Mutations in a nanobody modelled against a Tardiphaga DUF1488 protein

A protein surface that mixes charged and greasy side chains poses a chemical problem: a binder must cover the nonpolar patches without stranding the charges beside them, which give up water as the interface closes. The target here, a DUF1488 domain-containing protein from an unclassified Tardiphaga, offered such a mixture across its strands, loops and helices. All structures and binding outcomes below came from computation, not measurement.

Target sequence: MWKWTIKFDKAFEIPTYRVKANGLIVGTIRKLGTEWSWEVAFPGQTMPDECRGTRPTRDECQEAIRETVQALTKGMSRDEAIGMIVSGIYLT

Starting nanobody: QVQLVESGGGLVQVGGSLRLSCVVSGSFFSAGEVGWYRQAPGKRREMVADIDSLGLADYAGSVKGRFTISRDNAKKTSYLQMNNVKPEDTGVYYCRLDVGAEYWGQGTQVTVSS

The predicted pose of the binder on its target:
């Protein structure tokens, strides 16, 4: 359903990657010493604690983000999922 | 529905400059990734530049250092500044918005003459 890609963000000294579902940035991965942090963040929305965590590898963080987004969009069509993901933009 | 309209194409001399614009109608521009692609006669459409919702840009190697992509979310517009143009930059330039679904403009012709 989604095309998952990651993109290195050169703006930060800490290795930082943006995770995209198609062209939507839905998550961030950062290196924390020997571990990696992951976070699902939808534009303009406050996400619950279950949408963040740490894993030993970058690949595991990608998987955690993918699983979290899929859980949050379970039972939705592609258009419904897009609408939910971007809904916070209308509040600004 | 989302619609994309490119403008700013035309004739430009080798070494010259040209700025393309892509105005997006409809919702979700600020959340999406904007890309510029080009197609010369007899060739495949190729990526030129893209810019994500955080403003992070990437470029094809052939245009890096000469072209600059930008976006203005308030105007729902992306710009492609083309400097020091070369004959190989000739082609139809297309704007693309990817906001989970993909949308394309109709294209604008750029012709580089010596």
């Amino acid at each position: 359903m989604w095309k998952w890609t990651i993109k290195f963000d050169k703006a930060f000294e800490i290795p930082t990657y943006r995770v995209k579902a198609n062209g939507l940035i839905v998550g961030t991965i950062r290196k924390l010493g020997t571990e990696w942090s992951w976070e699902v963040a939808f534009p303009g929305q406050t996400m619950p604690d279950e949408c963040r965590g740490t894993r030993p590898t970058r690949d595991e963080c990608q998987e955690a983000i993918r699983e979290t987004v899929q859980a949050l969009t379970k039972g939705m069509s592609r258009d419904e999922a897009i609408g939910m993901i971007v809904s916070g933009i209308y509040l600004t | 529905q989302v619609q994309l309209v490119e403008s700013g194409g035309g004739l430009v001399q080798v070494g010259g400059s040209l700025r393309l614009s892509c105005v997006v109608s409809g919702s979700f521009f600020s959340a999406g990734e904007v890309g510029w692609y080009r197609q010369a006669p007899g060739k495949r459409r190729e990526m030129v530049a893209d810019i994500d919702s955080l403003g992070l840009a990437d470029y094809a190697g052939s245009v890096k250092g000469r072209f600059t992509i930008s976006r203005d979310n308030a105007k729902k517009t992306s710009y492609l500044q083309m400097n020091n143009v070369k004959p190989e930059d000739t082609g139809v330039y297309y704007c693309r918005l990817d906001v989970g679904a993909e949308y394309w403009g109709q294209g604008t012709q750029v012709t580089v003459s010596s």

Residues were numbered sequentially along each chain, not by an antibody scheme. Each candidate was made from, and compared with, the best design so far, called the parent. The first parent, the starting nanobody, could not be placed reliably on the target.

(1) As a result of F28M in the binder's CDR1 loop and G100V in CDR3, predicted affinity fell. The pair exchanged an aromatic ring for a flexible chain and added a branched side chain where there had been none. Neither design had a dependable binding mode, so contacts could not explain the loss. The parent was retained.

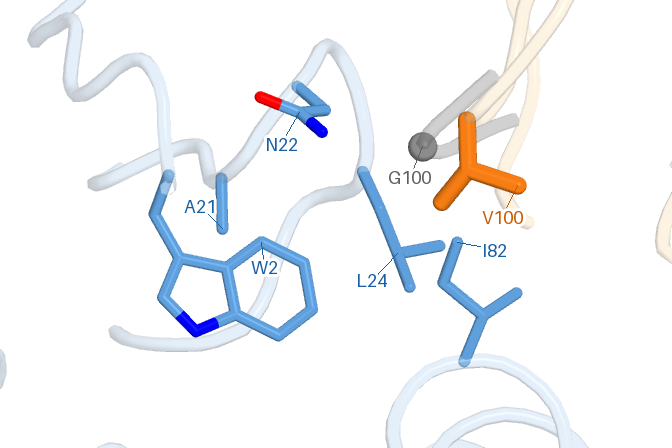
G100V near target N22, L24 and I82, with the old side chain gray, the new one orange and target residues blue. The close-ups each come from a single predicted structure, whose polar contacts are dashed; a bond that most other predictions lack is treated as absent in the text.

(2) Put simply, S30K in CDR1 left the binder predicted to hold the target about as tightly as before. The long, positive lysine did not settle the nanobody into a definite position, and the mutation was set aside.

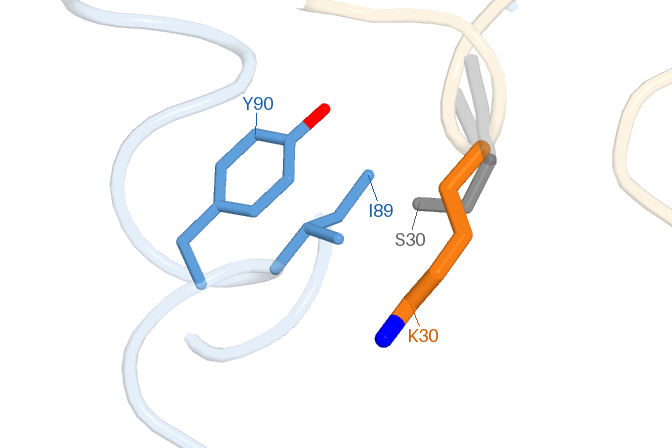
S30K with target I89 and Y90.

(3) There was reason to expect that S53F in CDR2 would make binding weaker. A small hydroxyl side chain became a bulky ring, but the placement was uncertain with either, leaving the cause unknown. The parent stood.

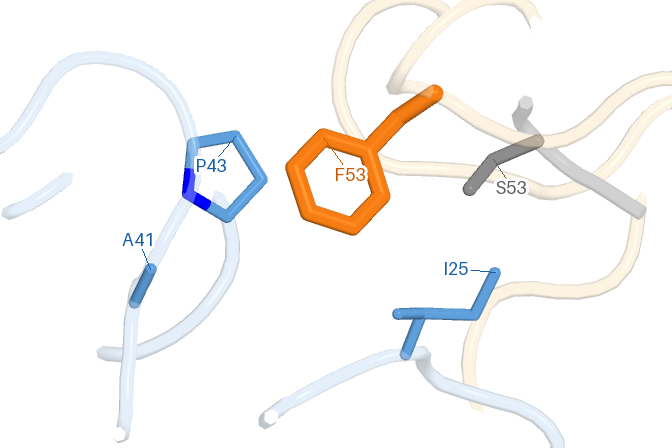
S53F with target I25, A41 and P43.

(4) The computed verdict on D98A in CDR3 was probably no real difference in affinity. The alanine grazed the target loop at N22 and G23, whereas the aspartate had no reliable contacts to compare. The mutation was not adopted.

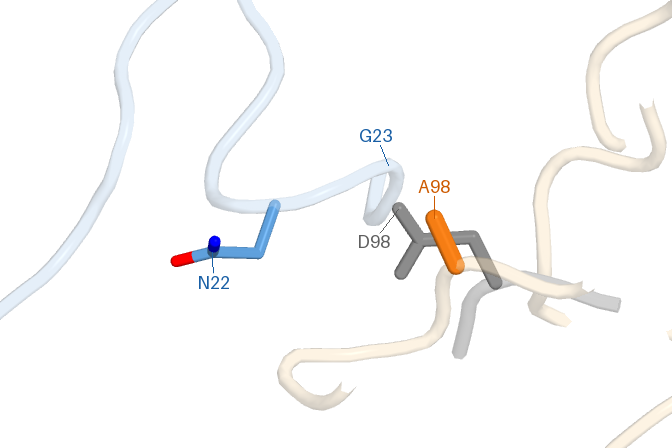
D98A beside target N22 and G23.

(5) Relative to the parent, S30K in CDR1 with A101Q in CDR3 strengthened the modelled association. The nanobody now had a defined position. Its K30 lay against the target's helical I89 and Y90, with a backbone hydrogen bond to Y90, while its Q101 brushed target D79 and I82. Lysine's hydrocarbon stem suits such a nonpolar surface. Because S30K alone had made little difference, the gain presumably required Q101, by itself or in combination. This candidate became the parent.

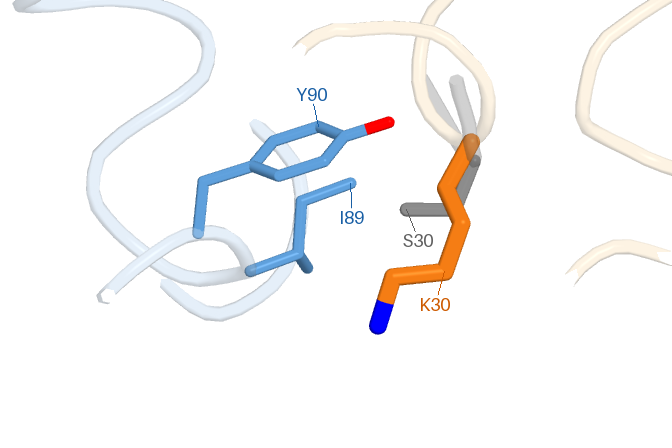
S30K alongside target I89 and Y90.

(6) With S27G and F29W, both in CDR1, predicted affinity was neither gained nor lost. Binder position 27 gave up a faint contact with target Y90, and W29 kept the backbone hydrogen bond that F29 had made to it. A main-chain bond can survive a change of ring, which may explain the tolerance. Neither mutation was kept.

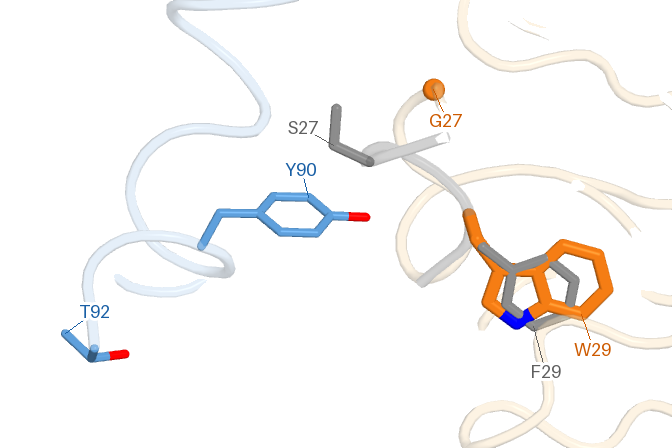
F29W and S27G with target Y90 and T92.

(7) In short, D98Y in CDR3 was predicted to make the binder hold far less tightly. The binder's D98 had rested against target N22 and G23, hydrogen bonding to the G23 backbone. With tyrosine, no reliable placement remained, suggesting that the ring was too large for a position so near the target loop. The parent was retained.

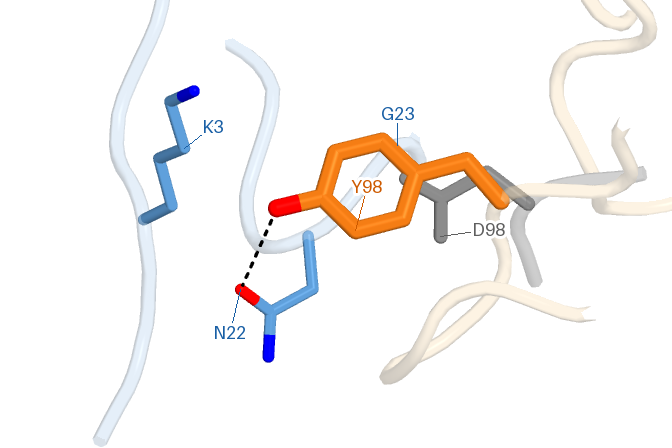
D98Y near target K3, N22 and G23.

(8) L54R in CDR2 together with Q101D in CDR3 was expected to weaken binding. Like the leucine, R54 lay on the target's strand residues R18 and I25, but it brought positive charge close to R18. Binder D101 formed a salt bridge with target R78 while approaching the like-charged D79. Elsewhere, binder D52 switched its salt bridge from target K7 to K20, D58 lost its bridge to K7, and hydrogen bonding to the target loop shifted from D98 to G100. Either repulsion could have contributed, and the pair was dropped.

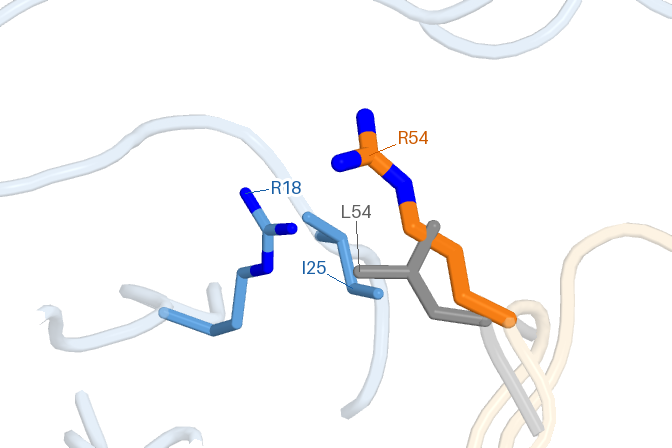
L54R beside target R18 and I25.

(9) For S27H in CDR1 and G100T in CDR3, the modelling pointed to a probable loss in affinity. Binder S27 had only skimmed target Y90, while the G100 backbone had hydrogen bonded to target R78. The candidate had no trustworthy placement. Threonine may have crowded or stiffened the loop, although the histidine could not be excluded as the cause. The parent stood.

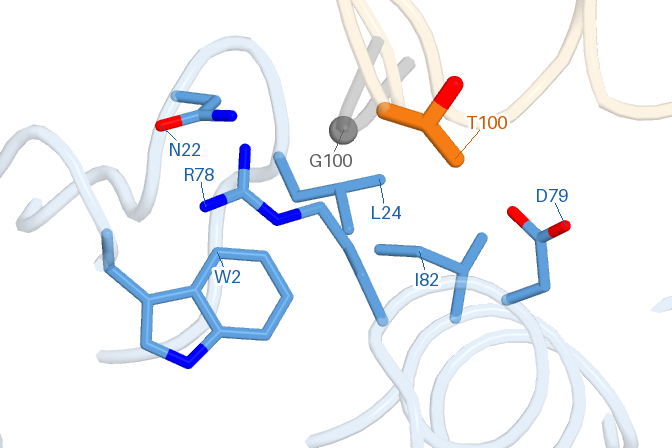
G100T with target N22, R78, D79 and I82.

(10) Compared with the parent, D98A in CDR3 strengthened the predicted association. Alanine gave up the hydrogen bond to the target's G23 backbone and only grazed N22 and G23. However, binder G100 gained a main-chain hydrogen bond with target N22, Q101 a hydrogen bond to D79, and D52 a salt bridge with K20. A small, uncharged residue probably let the loop seat better, consistent with the poor result for tyrosine. The same mutation had been neutral before K30 and Q101 were present, so its value depended on context. It was carried forward.

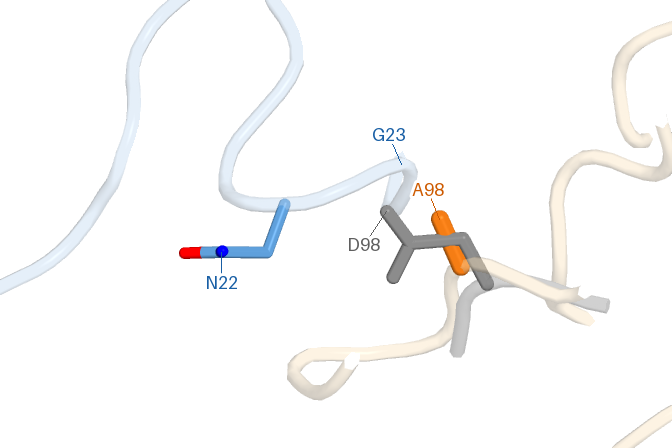
D98A with the target loop residues N22 and G23.

(11) As a result of Q101W in CDR3, computed affinity declined. Tryptophan preserved the glutamine's hydrogen bond to target D79 and its packing on I82, and added contact with R78. In CDR1, however, binder F28 lost a backbone hydrogen bond to target Y90. The larger ring may have shifted the nanobody along the helical face. Glutamine was retained.

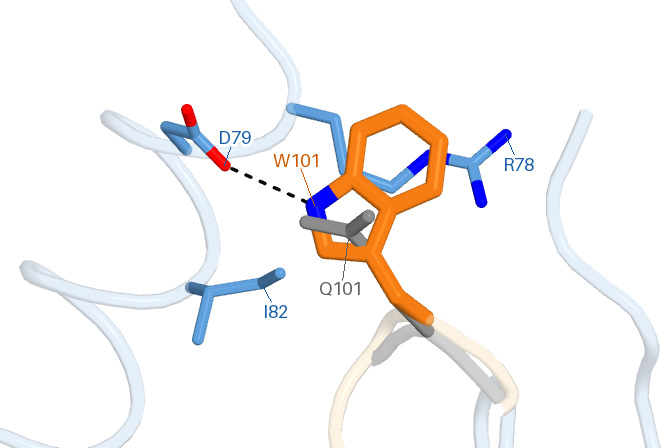
Q101W against target R78, D79 and I82.

(12) Put simply, L56K in CDR2 left the binder predicted to stick much less tightly. The leucine had packed against target D9, with a backbone hydrogen bond to K7. Lysine might have paired with D9, yet the model no longer settled on a binding mode. Repulsion from target K7 or the loss of leucine's packing were plausible causes. The mutation was discarded.

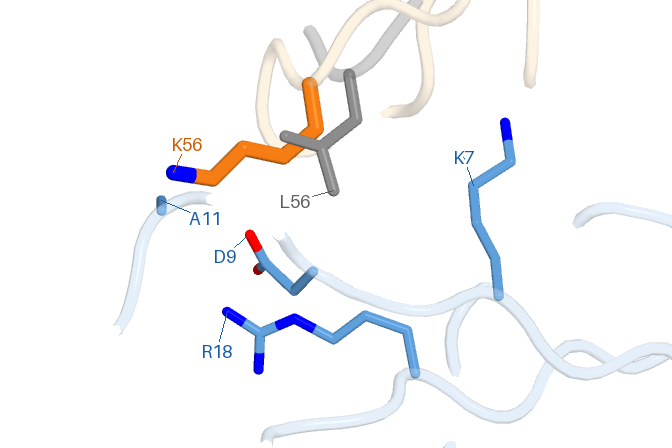
L56K near target K7, D9 and R18.

(13) There was reason to expect that A57F in CDR2 with V99D in CDR3 would make binding far stronger. Binder position 57 went from a light touch on target K7 to a backbone hydrogen bond with it, as L56 lost its own. V99 had packed on target L24 and shared a main-chain hydrogen bond with N22, whereas D99 only brushed N22, L24 and I82. Binder F28 also lost its packing on I82, and D52 its bridge to K7. These contacts did not explain so large a gain, and neither mutation was tested alone. Both entered the parent.

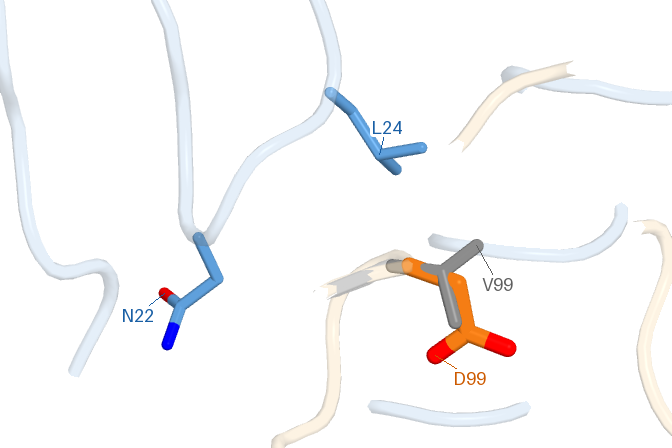
V99D beside target N22 and L24.

(14) The computed reading of F28Y in CDR1 and S53A in CDR2 was probably no real change in affinity. Y28 kept the ring's packing on target V86 and Y90, reached I82 and added a backbone hydrogen bond to Y90. A53, like the serine, lightly touched target I25, and it also grazed I89. Binder F29 and K30 gained contacts with Y90, but D58 lost its bridge to K7 and Q101 its contacts with R78 and D79. Gains and losses apparently cancelled, and the parent stood.

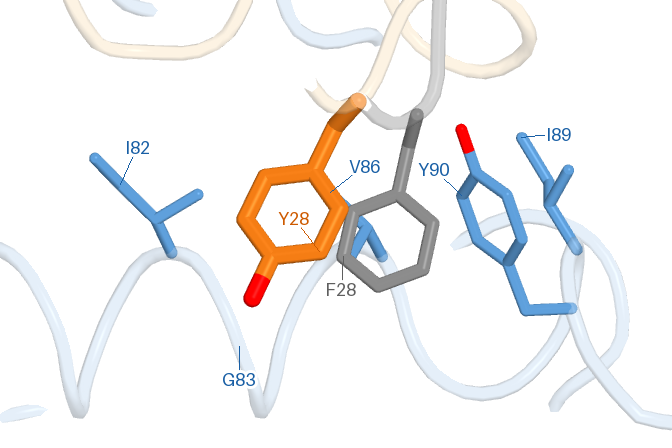
F28Y with target I82, V86, I89 and Y90.

(15) Relative to the parent, E33R in CDR1 with S53D in CDR2 greatly weakened the modelled association. Binder E33 had formed a salt bridge with target K20 and rested on G23, while S53 had just reached I25. The candidate could not be placed reliably. Reversing the charge opposite K20 was the likelier cause, though an aspartate beside nonpolar I25 may also have been costly. Neither was kept.

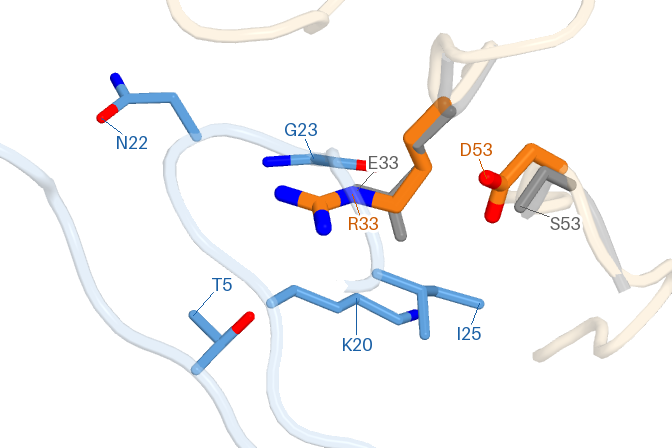
E33R and S53D laid onto the parent's pose, with target K20, G23 and I25.

(16) With D52E and D58G, both in CDR2, much of the predicted affinity was lost. Binder D52 had packed on target K20 and I25 and paired with the K20 charge, while D58 had bridged to K7. No dependable binding mode survived. The longer glutamate may have fitted poorly, and glycine removed a charge and loosened the backbone, but these effects were not separated. The parent was retained.

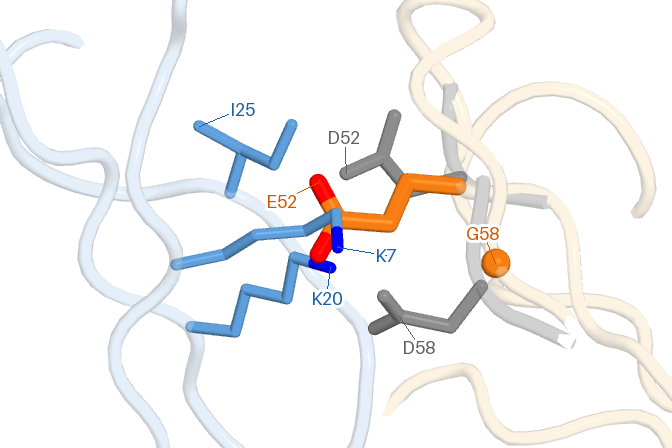
D52E and D58G laid onto the parent's pose, with target K7, K20 and I25.

(17) In short, F28L in CDR1 with G100S in CDR3 was predicted to loosen binding sharply. The binder's F28 ring had covered target V86 and Y90, and its G100 backbone had hydrogen bonded to N22 and R78. The candidate's placement was uncertain. Valine, threonine and serine at position 100 had each accompanied a loss, suggesting little room for a side chain, although each came with a second mutation. The pair was dropped.

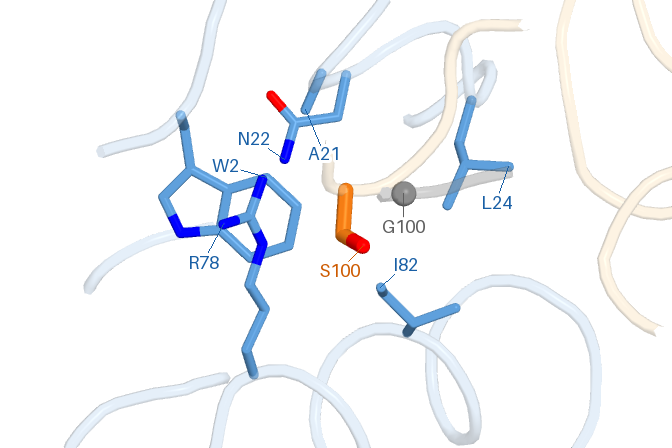
G100S near target N22, L24, R78 and I82.

(18) D52S with D58E, both in CDR2, was expected to make binding far weaker. Serine removed the binder charge that had paired with target K20, and glutamate lengthened the side chain that had reached K7. The nanobody again lacked a reliable placement. Together with candidate 16, this suggested that both charge and reach mattered here, without showing which aspartate mattered more. The parent stood.

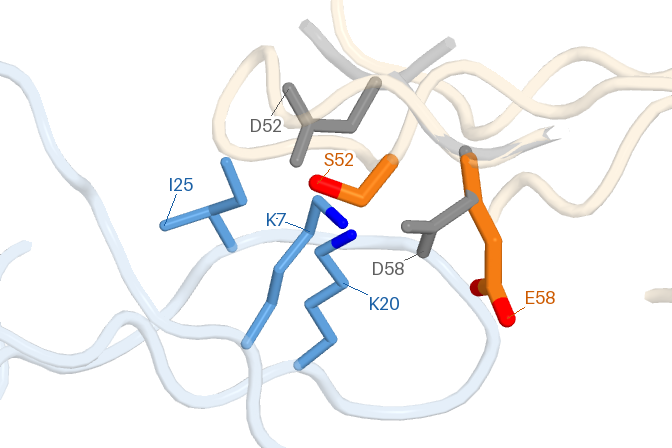
D58E and D52S laid onto the parent's pose, with target K7, K20 and I25.

The best design overall was candidate 13, carrying S30K, A57F, D98A, V99D and A101Q. It had a confidently modelled interface and was predicted to bind far better than the starting nanobody.

Final sequence: QVQLVESGGGLVQVGGSLRLSCVVSGSFFKAGEVGWYRQAPGKRREMVADIDSLGLFDYAGSVKGRFTISRDNAKKTSYLQMNNVKPEDTGVYYCRLADGQEYWGQGTQVTVSS

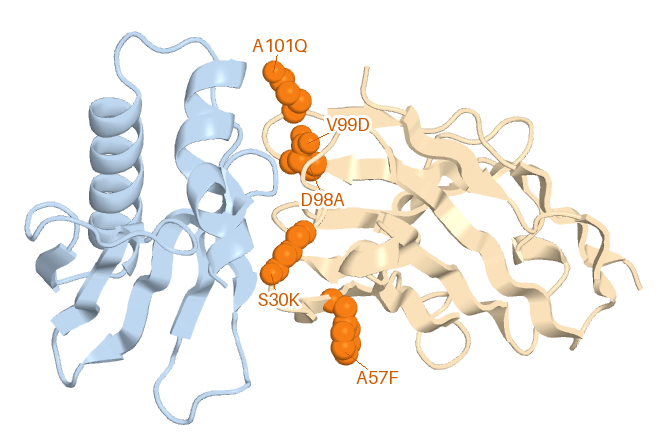
The final complex, with the target pale blue, the binder pale orange and side chains that differ from the start as orange spheres.

On the target's strands, the predictions favored acidic binder residues facing the lysines: E33 and D52 at K20, and D58 at K7. Leucines suited binder position 54, over target R18 and I25, and position 56, over K7 and D9. Along the helical face, they favored an aromatic ring at binder position 28 against V86 and Y90, with K30 and A31 covering I89 and K30 hydrogen bonding to the T92 backbone. In CDR3, they favored a small, neutral residue at 98, glycine at 100 for backbone bonds to target N22 and R78, and glutamine at 101 to pack on R78 and I82 and bond to D79. F57 and D99 were favored as a pair, for reasons that remained unclear. The predictions argued against positive charge at binder positions 33, 54 and 56, large rings at 98 and 101, any side chain at 100, and replacing D52 and D58, though several of these cautions rested on paired mutations.